Interviewer: The target is phosphoribosylpyrophosphate synthetase from the Bacteroidota/Chlorobiota group, possibly just one domain of it, and the binder is a nanobody.

The target sequence is: MNRDFDTLSQAMNALREEGYVEDFNLKQNCIECRNGEYKIFHDEFEVDEYFRFEGMSDPGDSSILYAISSDKYKLKGQLVNGYGIYSESITDEMLEKIKV

The starting nanobody is: DVQLVESGGGLVQPGGSLRLSCAASGRTDSIFSMGWFRQAPGKEREFIGAINVISGRTYYAVSEKGRFTISRDNSKNTLYLQMNSLRPEDTAVYYCAAANGFTTSSDEYDYNYWGQGTLVTVSS

The predicted pose of the binder on its target:
């Protein structure tokens, strides 16, 4: 990929136009969408692209937008991981899958 | 580092309307979802709905069909809950919540920050 976006909103709109329409929630051992109808474990999805956006409150902070696909469930969607999210532990497998 | 403050609660007659506000302050650039919950006396906390603060998409619990509307200020610092056709069973403490990621879940543990709540009493 050789594209950049100025804002998170622009990136999200572009991904949605490309079929990344699900809003994924990050859970301890999976990602979920549609209010938990799909639970997609670390070995059931791929990170197709990611984009970093700097935080305004702390110059070292970033938000990461992931474009995610699952061949198993035929789903494409987006996940946002805000810098400083430490409210719950994720498994080592999940961390390895989404770390950048 | 994020503070949420609800306001707008009070006493209202059945059939009435009320708009609640939730002012967010602090490190709000890390907030990607906000939502409303309520807790009636002796009951578990109940999900009302949520908003993706970037896209503006809203999500509602099925039980609140058509009576409640979530919106936010274009400045992105204030969340609203418009409640119409209020009934005595809507009496509860209403809570604003915020999350560091996307969530449309009724799972209260997906939300990182919580306000102190505002009491709504619907009584004839």
């Amino acid at each position: 990929m050789n594209r950049d976006f100025d804002t998170l909103s622009q990136a999200m709109n572009a991904l949605r136009e490309e079929g990344y329409v699900e809003d994924f929630n990050l859970k301890q051992n999976c990602i979920e969408c549609r209010n938990g109808e799909y639970k997609i474990f670390h070995d059931e999805f791929e990170v197709d692209e990611y984009f970093r956006f700097e935080g305004m409150s702390d110059p070292g902070d970033s938000s990461i937008l992931y474009a995610i696909s699952s061949d198993k469930y035929k789903l494409k969607g987006q996940l946002v991981n805000g810098y400083g999210i430490y409210s719950e532990s994720i498994t080592d497998e999940m961390l390895e899958k989404i770390k950048v | 580092d994020v503070q949420l403050v609800e306001s707008g609660g009070g006493l209202v007659q059945p059939g009435g309307s009320l708009r609640l506000s939730c002012a967010a302050s602090g490190r709000t650039d890390s907030i990607f979802s906000m939502g409303w919950f309520r807790q009636a006396p002796g009951k578990e906390r109940e999900f009302i709905g949520a908003i993706n603060v970037i896209s503006g998409r809203t999500y509602y619990a099925v039980s609140e069909k058509g009576r409640f509307t979530i919106s936010r200020d274009n400045s992105k610092n204030t969340l609203y809950l418009q409640m119409n056709s209020l009934r005595p069973e809507d009496t509860a403490v209403y809570y604003c919540a915020a999350a560091n990621g996307f969530t449309t879940s009724s799972d209260e543990y997906d939300y990182n920050y919580w306000g102190q709540g505002t009491l709504v009493t619907v009584s004839s």

Where do they meet?

Designer: The site combines a hydrophobic patch, including target Leu8, Met12 and Val80, with loops carrying polar residues such as Asp23, Lys27 and Asn35. All three binding loops, CDR1 to CDR3, reach the target. Numbering is sequential along each chain, with no antibody scheme. Every structure and effect here is predicted; none is measured.

Interviewer: Binder Arg27, in CDR1, rests against target Ser57 and forms a salt bridge with Asp61. Would R27F likely compromise the hold?

Designer: Yes, severely, according to the prediction. No reliable binding pose emerges, plausibly because a neutral ring cannot pair with the target's carboxylate.

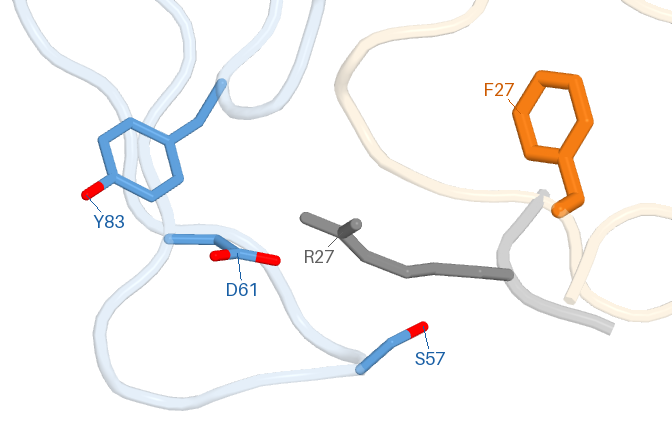
R27F overlaid on the earlier pose, with the old side chain gray, the new one orange, and target Ser57, Asp61 and Tyr83 blue. The close-ups each come from a single predicted structure, whose polar contacts are dashed; the discussion ignores those that don't recur across predictions.

Interviewer: Binder Asn100, in CDR3, lies against target Ile85. Does N100I make the binder stick better?

Designer: No, predicted binding is far worse, and the binder's placement becomes uncertain. Pairing two isoleucines sounds attractive, but the loop may need asparagine's shape or polarity.

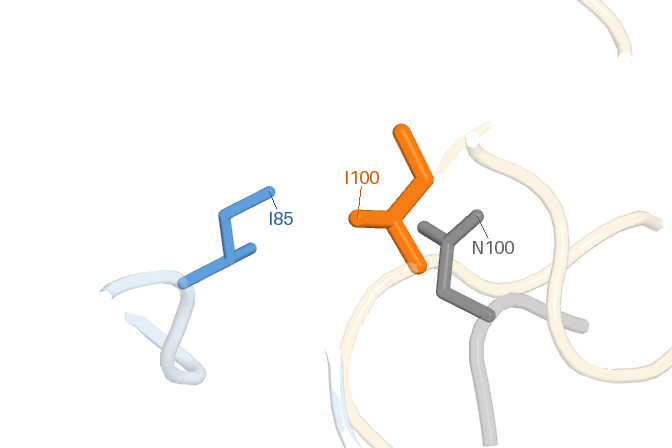
N100I beside target Ile85.

Interviewer: Is N100W, at that same contact with target Ile85, favourable or unfavourable?

Designer: Strongly unfavourable in the prediction, with no convincing complex. The bulky indole may not fit where a small amide does.

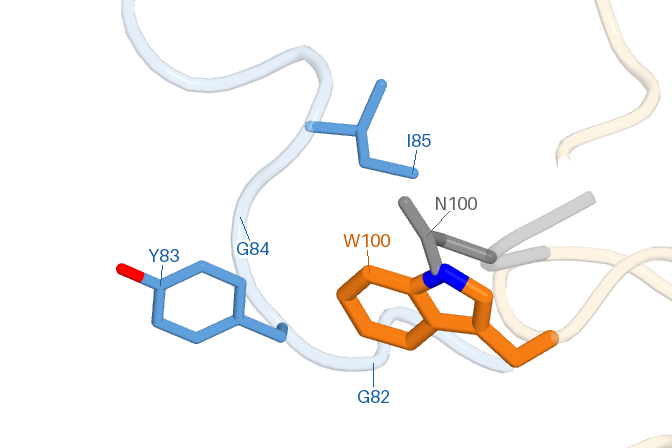
N100W with target Gly82, Tyr83, Gly84 and Ile85.

Interviewer: Binder Asp110, in CDR3, makes a salt bridge with target Lys27. Is the D110E variant worse than the working design, our best so far?

Designer: Yes, it is predicted to bind far worse, and its contacts cannot be trusted. The charge is preserved, so the extra methylene probably misplaces the carboxylate.

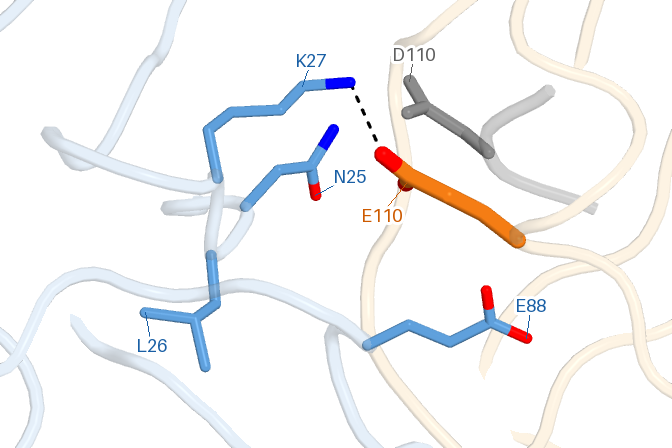
D110E with target Asn25, Leu26, Lys27 and Glu88.

Interviewer: Binder Ile54, in CDR2, sits against Leu8, Ser9 and Met12 on a target helix. Is binding gained or reduced with I54F?

Designer: Reduced, in the prediction, and the pose is uncertain. Both residues are hydrophobic, but a branched chain may fit this helix better than a flat ring.

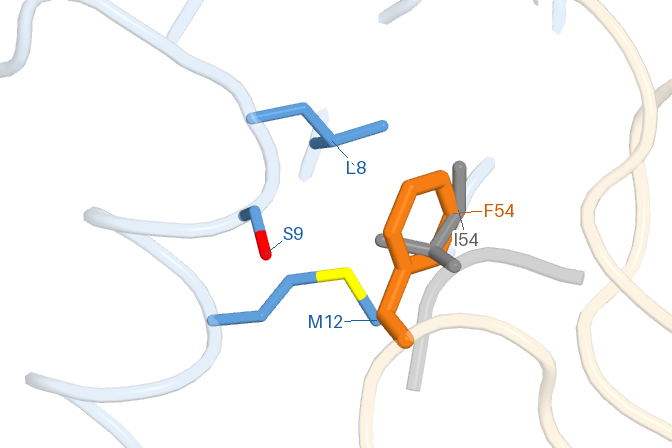
I54F with target Leu8, Ser9 and Met12.

Interviewer: Binder Phe102, in CDR3, nestles against target Met12, Gln78, Leu79 and Val80. With F102Y, is binding predicted to drop?

Designer: Yes, it is predicted to drop sharply, leaving no dependable pose. The added hydroxyl may crowd the patch or be buried without a hydrogen-bond partner.

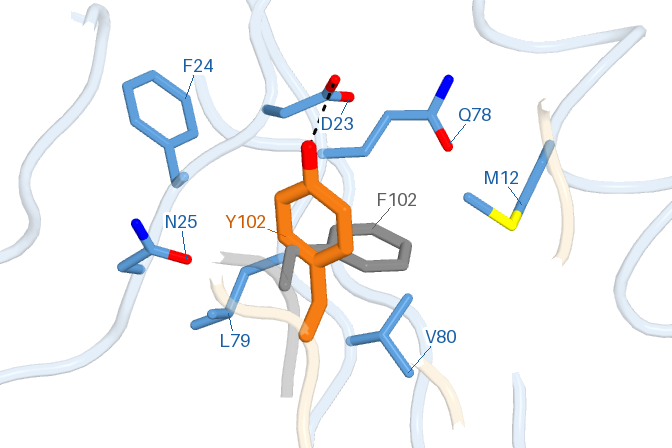
F102Y with target residues including Met12, Gln78, Leu79 and Val80.

Interviewer: In CDR1, binder Arg27 contacts target Ser57 and Asp61, while binder Phe32 covers target Leu8 and Val80. Would R27Y+F32D weaken the hold?

Designer: Yes, a large loss is expected, with no clear bound arrangement. Removing a salt bridge and putting charge against a hydrophobic surface could each hurt, and this variant cannot separate them.

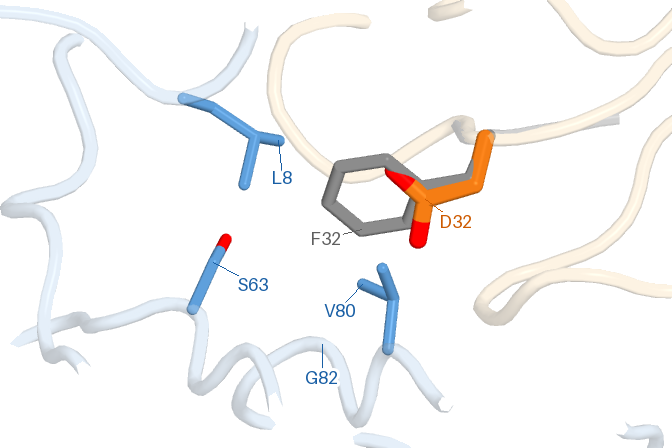
F32D overlaid on the earlier pose, with target Leu8, Ser63, Val80 and Gly82.

Interviewer: Binder Asp29, in CDR1, leans on target Met56 and hydrogen-bonds to its backbone, as well as to the backbone and side chain of Ser57. Binder Asn100 touches target Ile85. Does D29I+N100Y improve binding?

Designer: No, computed binding is far worse, and the new contacts are unclear. The earlier replacements of Asn100 make tyrosine a suspect, but neither change is isolated.

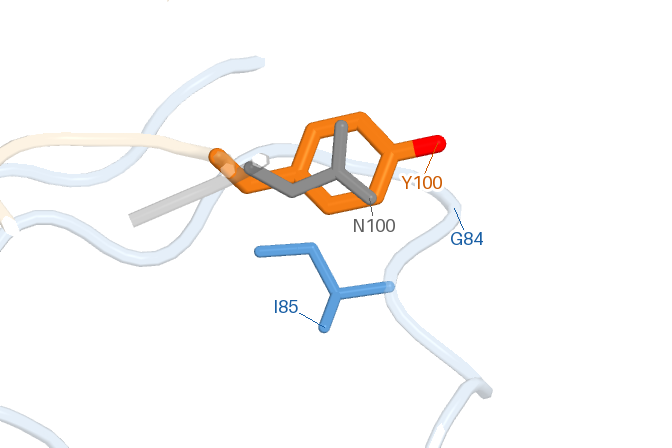
N100Y overlaid on the earlier pose, with target Gly84 and Ile85.

Interviewer: Binder Asn52, in CDR2, only grazes target Met12 and Asp23. Is N52K favourable or unfavourable?

Designer: It is predicted to be very unfavourable, with no credible pose. Lysine could in principle pair with target Asp23, but may be too long for this space.

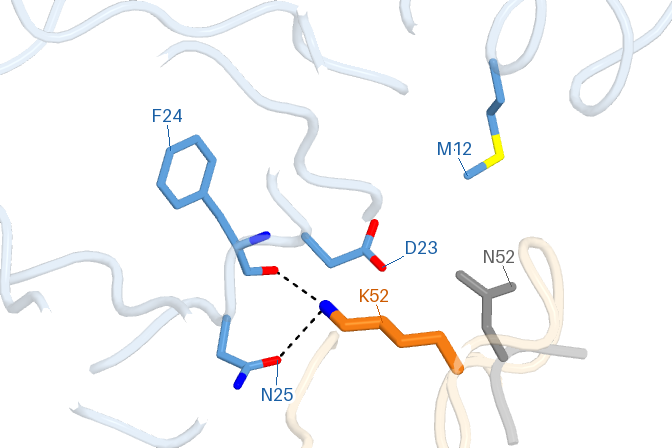
N52K with target Met12, Asp23, Phe24 and Asn25.

Interviewer: Binder Asn112, in CDR3, brushes target Ser87. Does N112D make a worse binder than the working design?

Designer: Yes, far worse as modelled, and the complex is poorly defined. The new charge may be unwelcome, but such a faint original contact does not explain the loss.

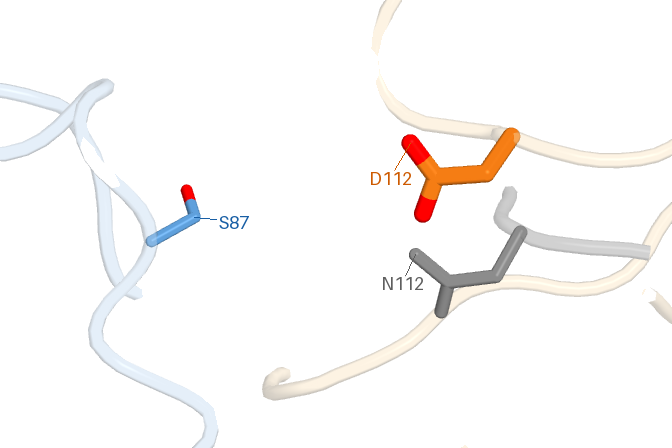
N112D beside target Ser87.

Interviewer: Return to binder Phe32, against target Leu8 and Val80. Is binding gained or reduced with F32W?

Designer: Greatly reduced, by prediction, with no trustworthy placement. Tryptophan is still aromatic, so its larger size is the likely difficulty.

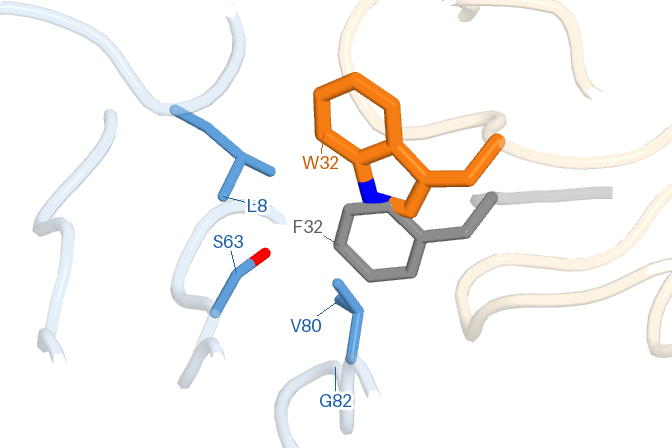
F32W with target Leu8, Ser63, Val80 and Gly82.

Interviewer: Assume F32H at that same hydrophobic contact. Is binding predicted to fall?

Designer: Yes, a steep fall is predicted, again without a reliable pose. Histidine is smaller and more polar, which suggests that the patch needs both phenylalanine's dimensions and its nonpolar face.

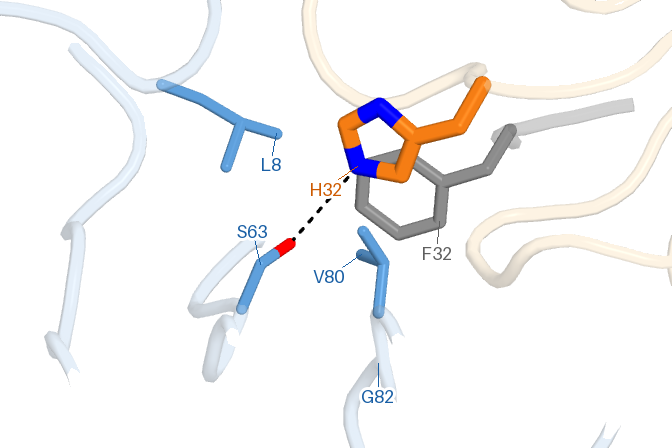
F32H with target Leu8, Ser63, Val80 and Gly82.

Interviewer: Binder Asp29 has those hydrogen bonds to target Met56 and Ser57. Would D29S alone compromise the hold?

Designer: Yes, in this design the predicted hold is much weaker, and the pose is unresolved. Shorter serine may miss bonds that the starting sequence relies on.

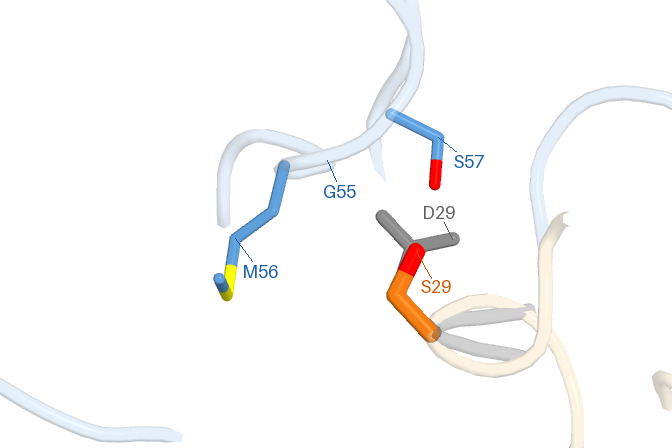
D29S overlaid on the earlier pose, with target Gly55, Met56 and Ser57.

Interviewer: Binder Asp107 and Asp110, in CDR3, both form salt bridges with target Lys27. Does D107Y+D110E help the binder stick?

Designer: No, modelled binding is far worse, with no dependable contacts. Tyrosine removes one charge partner, but D110E alone already does great damage, so tyrosine's share is unknown.

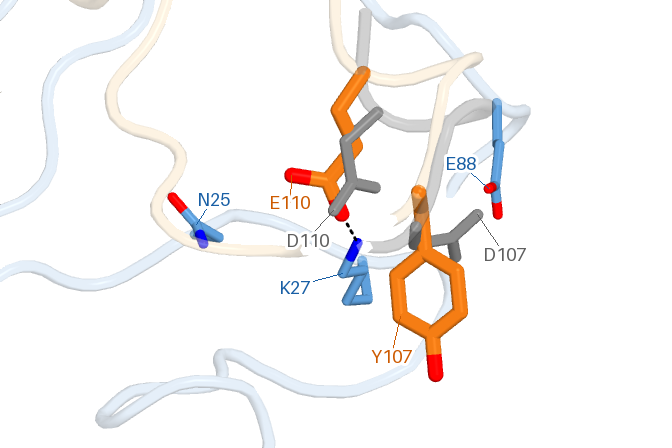
D107Y+D110E with target Asn25, Lys27 and Glu88.

Interviewer: Binder Ser105, in CDR3, lightly touches target Asn25 and Asn35. Is S105G favourable or unfavourable?

Designer: Favourable in the prediction, and this variant replaces the starting sequence as the working design. Gly105 keeps only a glancing contact with target Asn35, so its contacts do not explain the gain. Glycine allows backbone angles that other residues resist, which may help the loop settle.

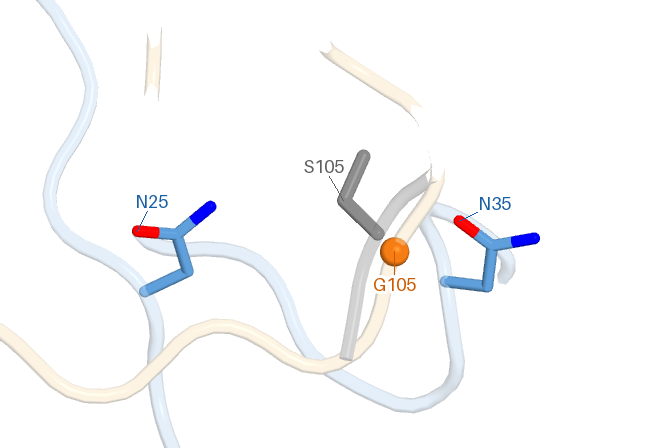
S105G with target Asn25 and Asn35.

Interviewer: With S105G in place, binder Asn100 still meets target Ile85. Is the N100L variant worse than the working design?

Designer: Yes, it is predicted to bind far worse and has no convincing pose. Leucine roughly resembles asparagine in shape, so the polar amide may be what matters. Every replacement tried here lacks it.

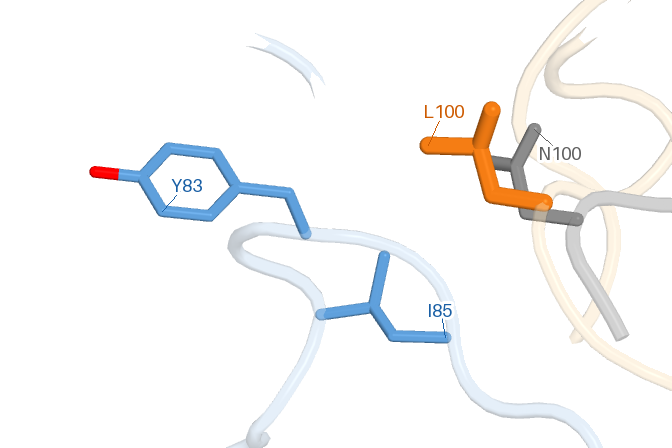
N100L with target Tyr83 and Ile85.

Interviewer: In this working design, binder Asp29 still hydrogen-bonds to target Met56 and Ser57. Is binding gained or reduced with D29S?

Designer: Gained, as predicted in this background, so D29S joins S105G. Ser29 makes no lasting target contact, and binder Arg27 loses a salt bridge with target Asp58, so the contacts offer no explanation. Only S105G distinguishes this from the earlier D29S variant. Perhaps a better-seated CDR3 makes those CDR1 bonds dispensable.

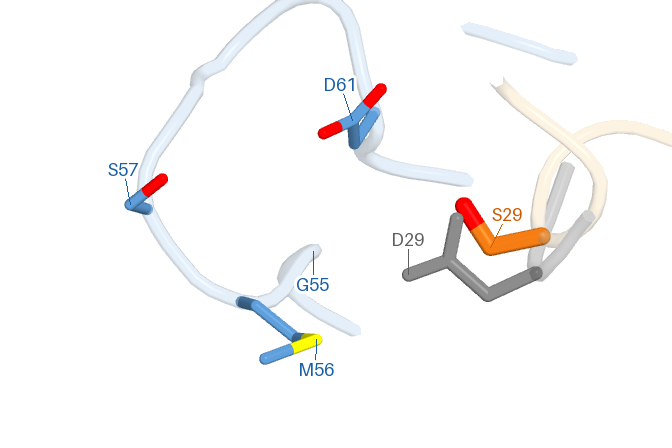
D29S with target Gly55, Met56, Ser57 and Asp61.

Interviewer: In CDR3, binder Thr103 skims target Asn25, while binder Tyr109 has no persistent target contact. Assume T103V+Y109G. Is binding predicted to drop?

Designer: No, it is predicted to rise, and both replacements enter the working design. Val103 still only skims target Asn25, and Gly109 has no regular partner. The benefit may lie in loop shape, but the contacts do not show why, and neither replacement can take the credit alone.

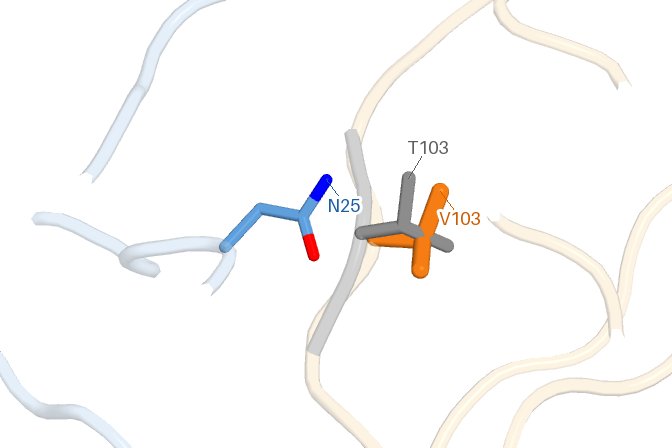
T103V beside target Asn25.

Interviewer: Binder Thr104, in CDR3, hydrogen-bonds to the backbone of target Asn35. Would T104D likely compromise the hold?

Designer: Yes, the predicted loss is large, so threonine stays. Asp104 hydrogen-bonds to the backbones of target Arg34 and Asn35 and rests against Arg34. Elsewhere, however, binder Tyr59 loses its packing against target Asp23, and binder Ser106 its hydrogen bond to target Asn35. The local gains may pull the wider interface out of alignment.

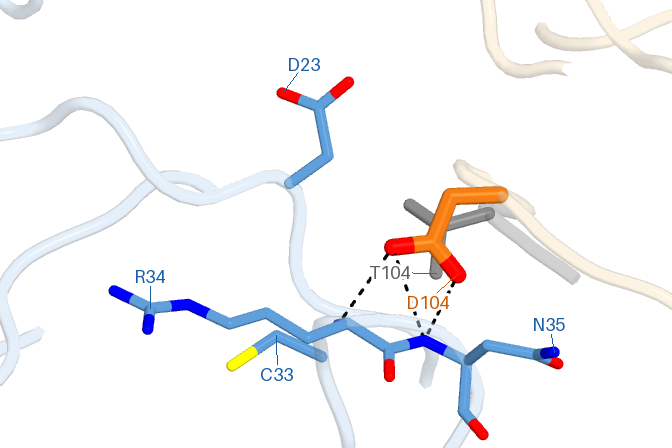
T104D with target Asp23, Cys33, Arg34 and Asn35.

Interviewer: Which design comes out best overall?

Designer: The one carrying D29S+T103V+S105G+Y109G. It is predicted to bind far better than the start, with a confidently modelled interface.

Its sequence is: DVQLVESGGGLVQPGGSLRLSCAASGRTSSIFSMGWFRQAPGKEREFIGAINVISGRTYYAVSEKGRFTISRDNSKNTLYLQMNSLRPEDTAVYYCAAANGFVTGSDEGDYNYWGQGTLVTVSS

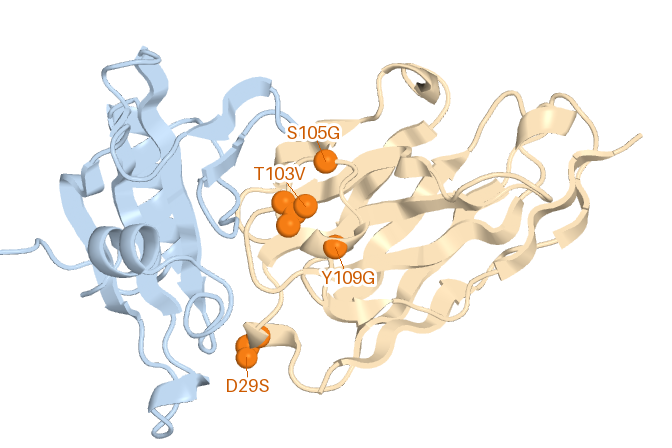
The final complex, with the target pale blue, the binder pale orange and the side chains that differ from the start as orange spheres.

Interviewer: What does this target want from a binder?

Designer: The predictions favour a closely fitted hydrophobic centre: binder Phe32 against target Leu8 and Val80, branched Ile54 against the target helix, and Phe102 against target Met12, Leu65 and the strand from Gln78 to Val80. Beside target Ile85, they prefer the binder's small, polar Asn100.

Around that centre, they favour matched charges, with binder Arg27 at target Asp61 and binder Asp107 and Asp110 at target Lys27. Hydrogen bonds complete the fit, from binder Asn52 and Tyr59 to target Asp23, from binder Arg57 to the target Val21 backbone, and from binder Thr104 and Ser106 to target Asn35.

On the binder, the predictions argue against enlarging the central hydrophobic residues or making them polar, putting a ring at position 27, lengthening Asp110, or adding the charges tried at positions 52, 104 and 112. The predicted gains come from small side chains at loop positions that end up with little target contact, and they can depend on context, as Ser29 is favoured only once Gly105 is present.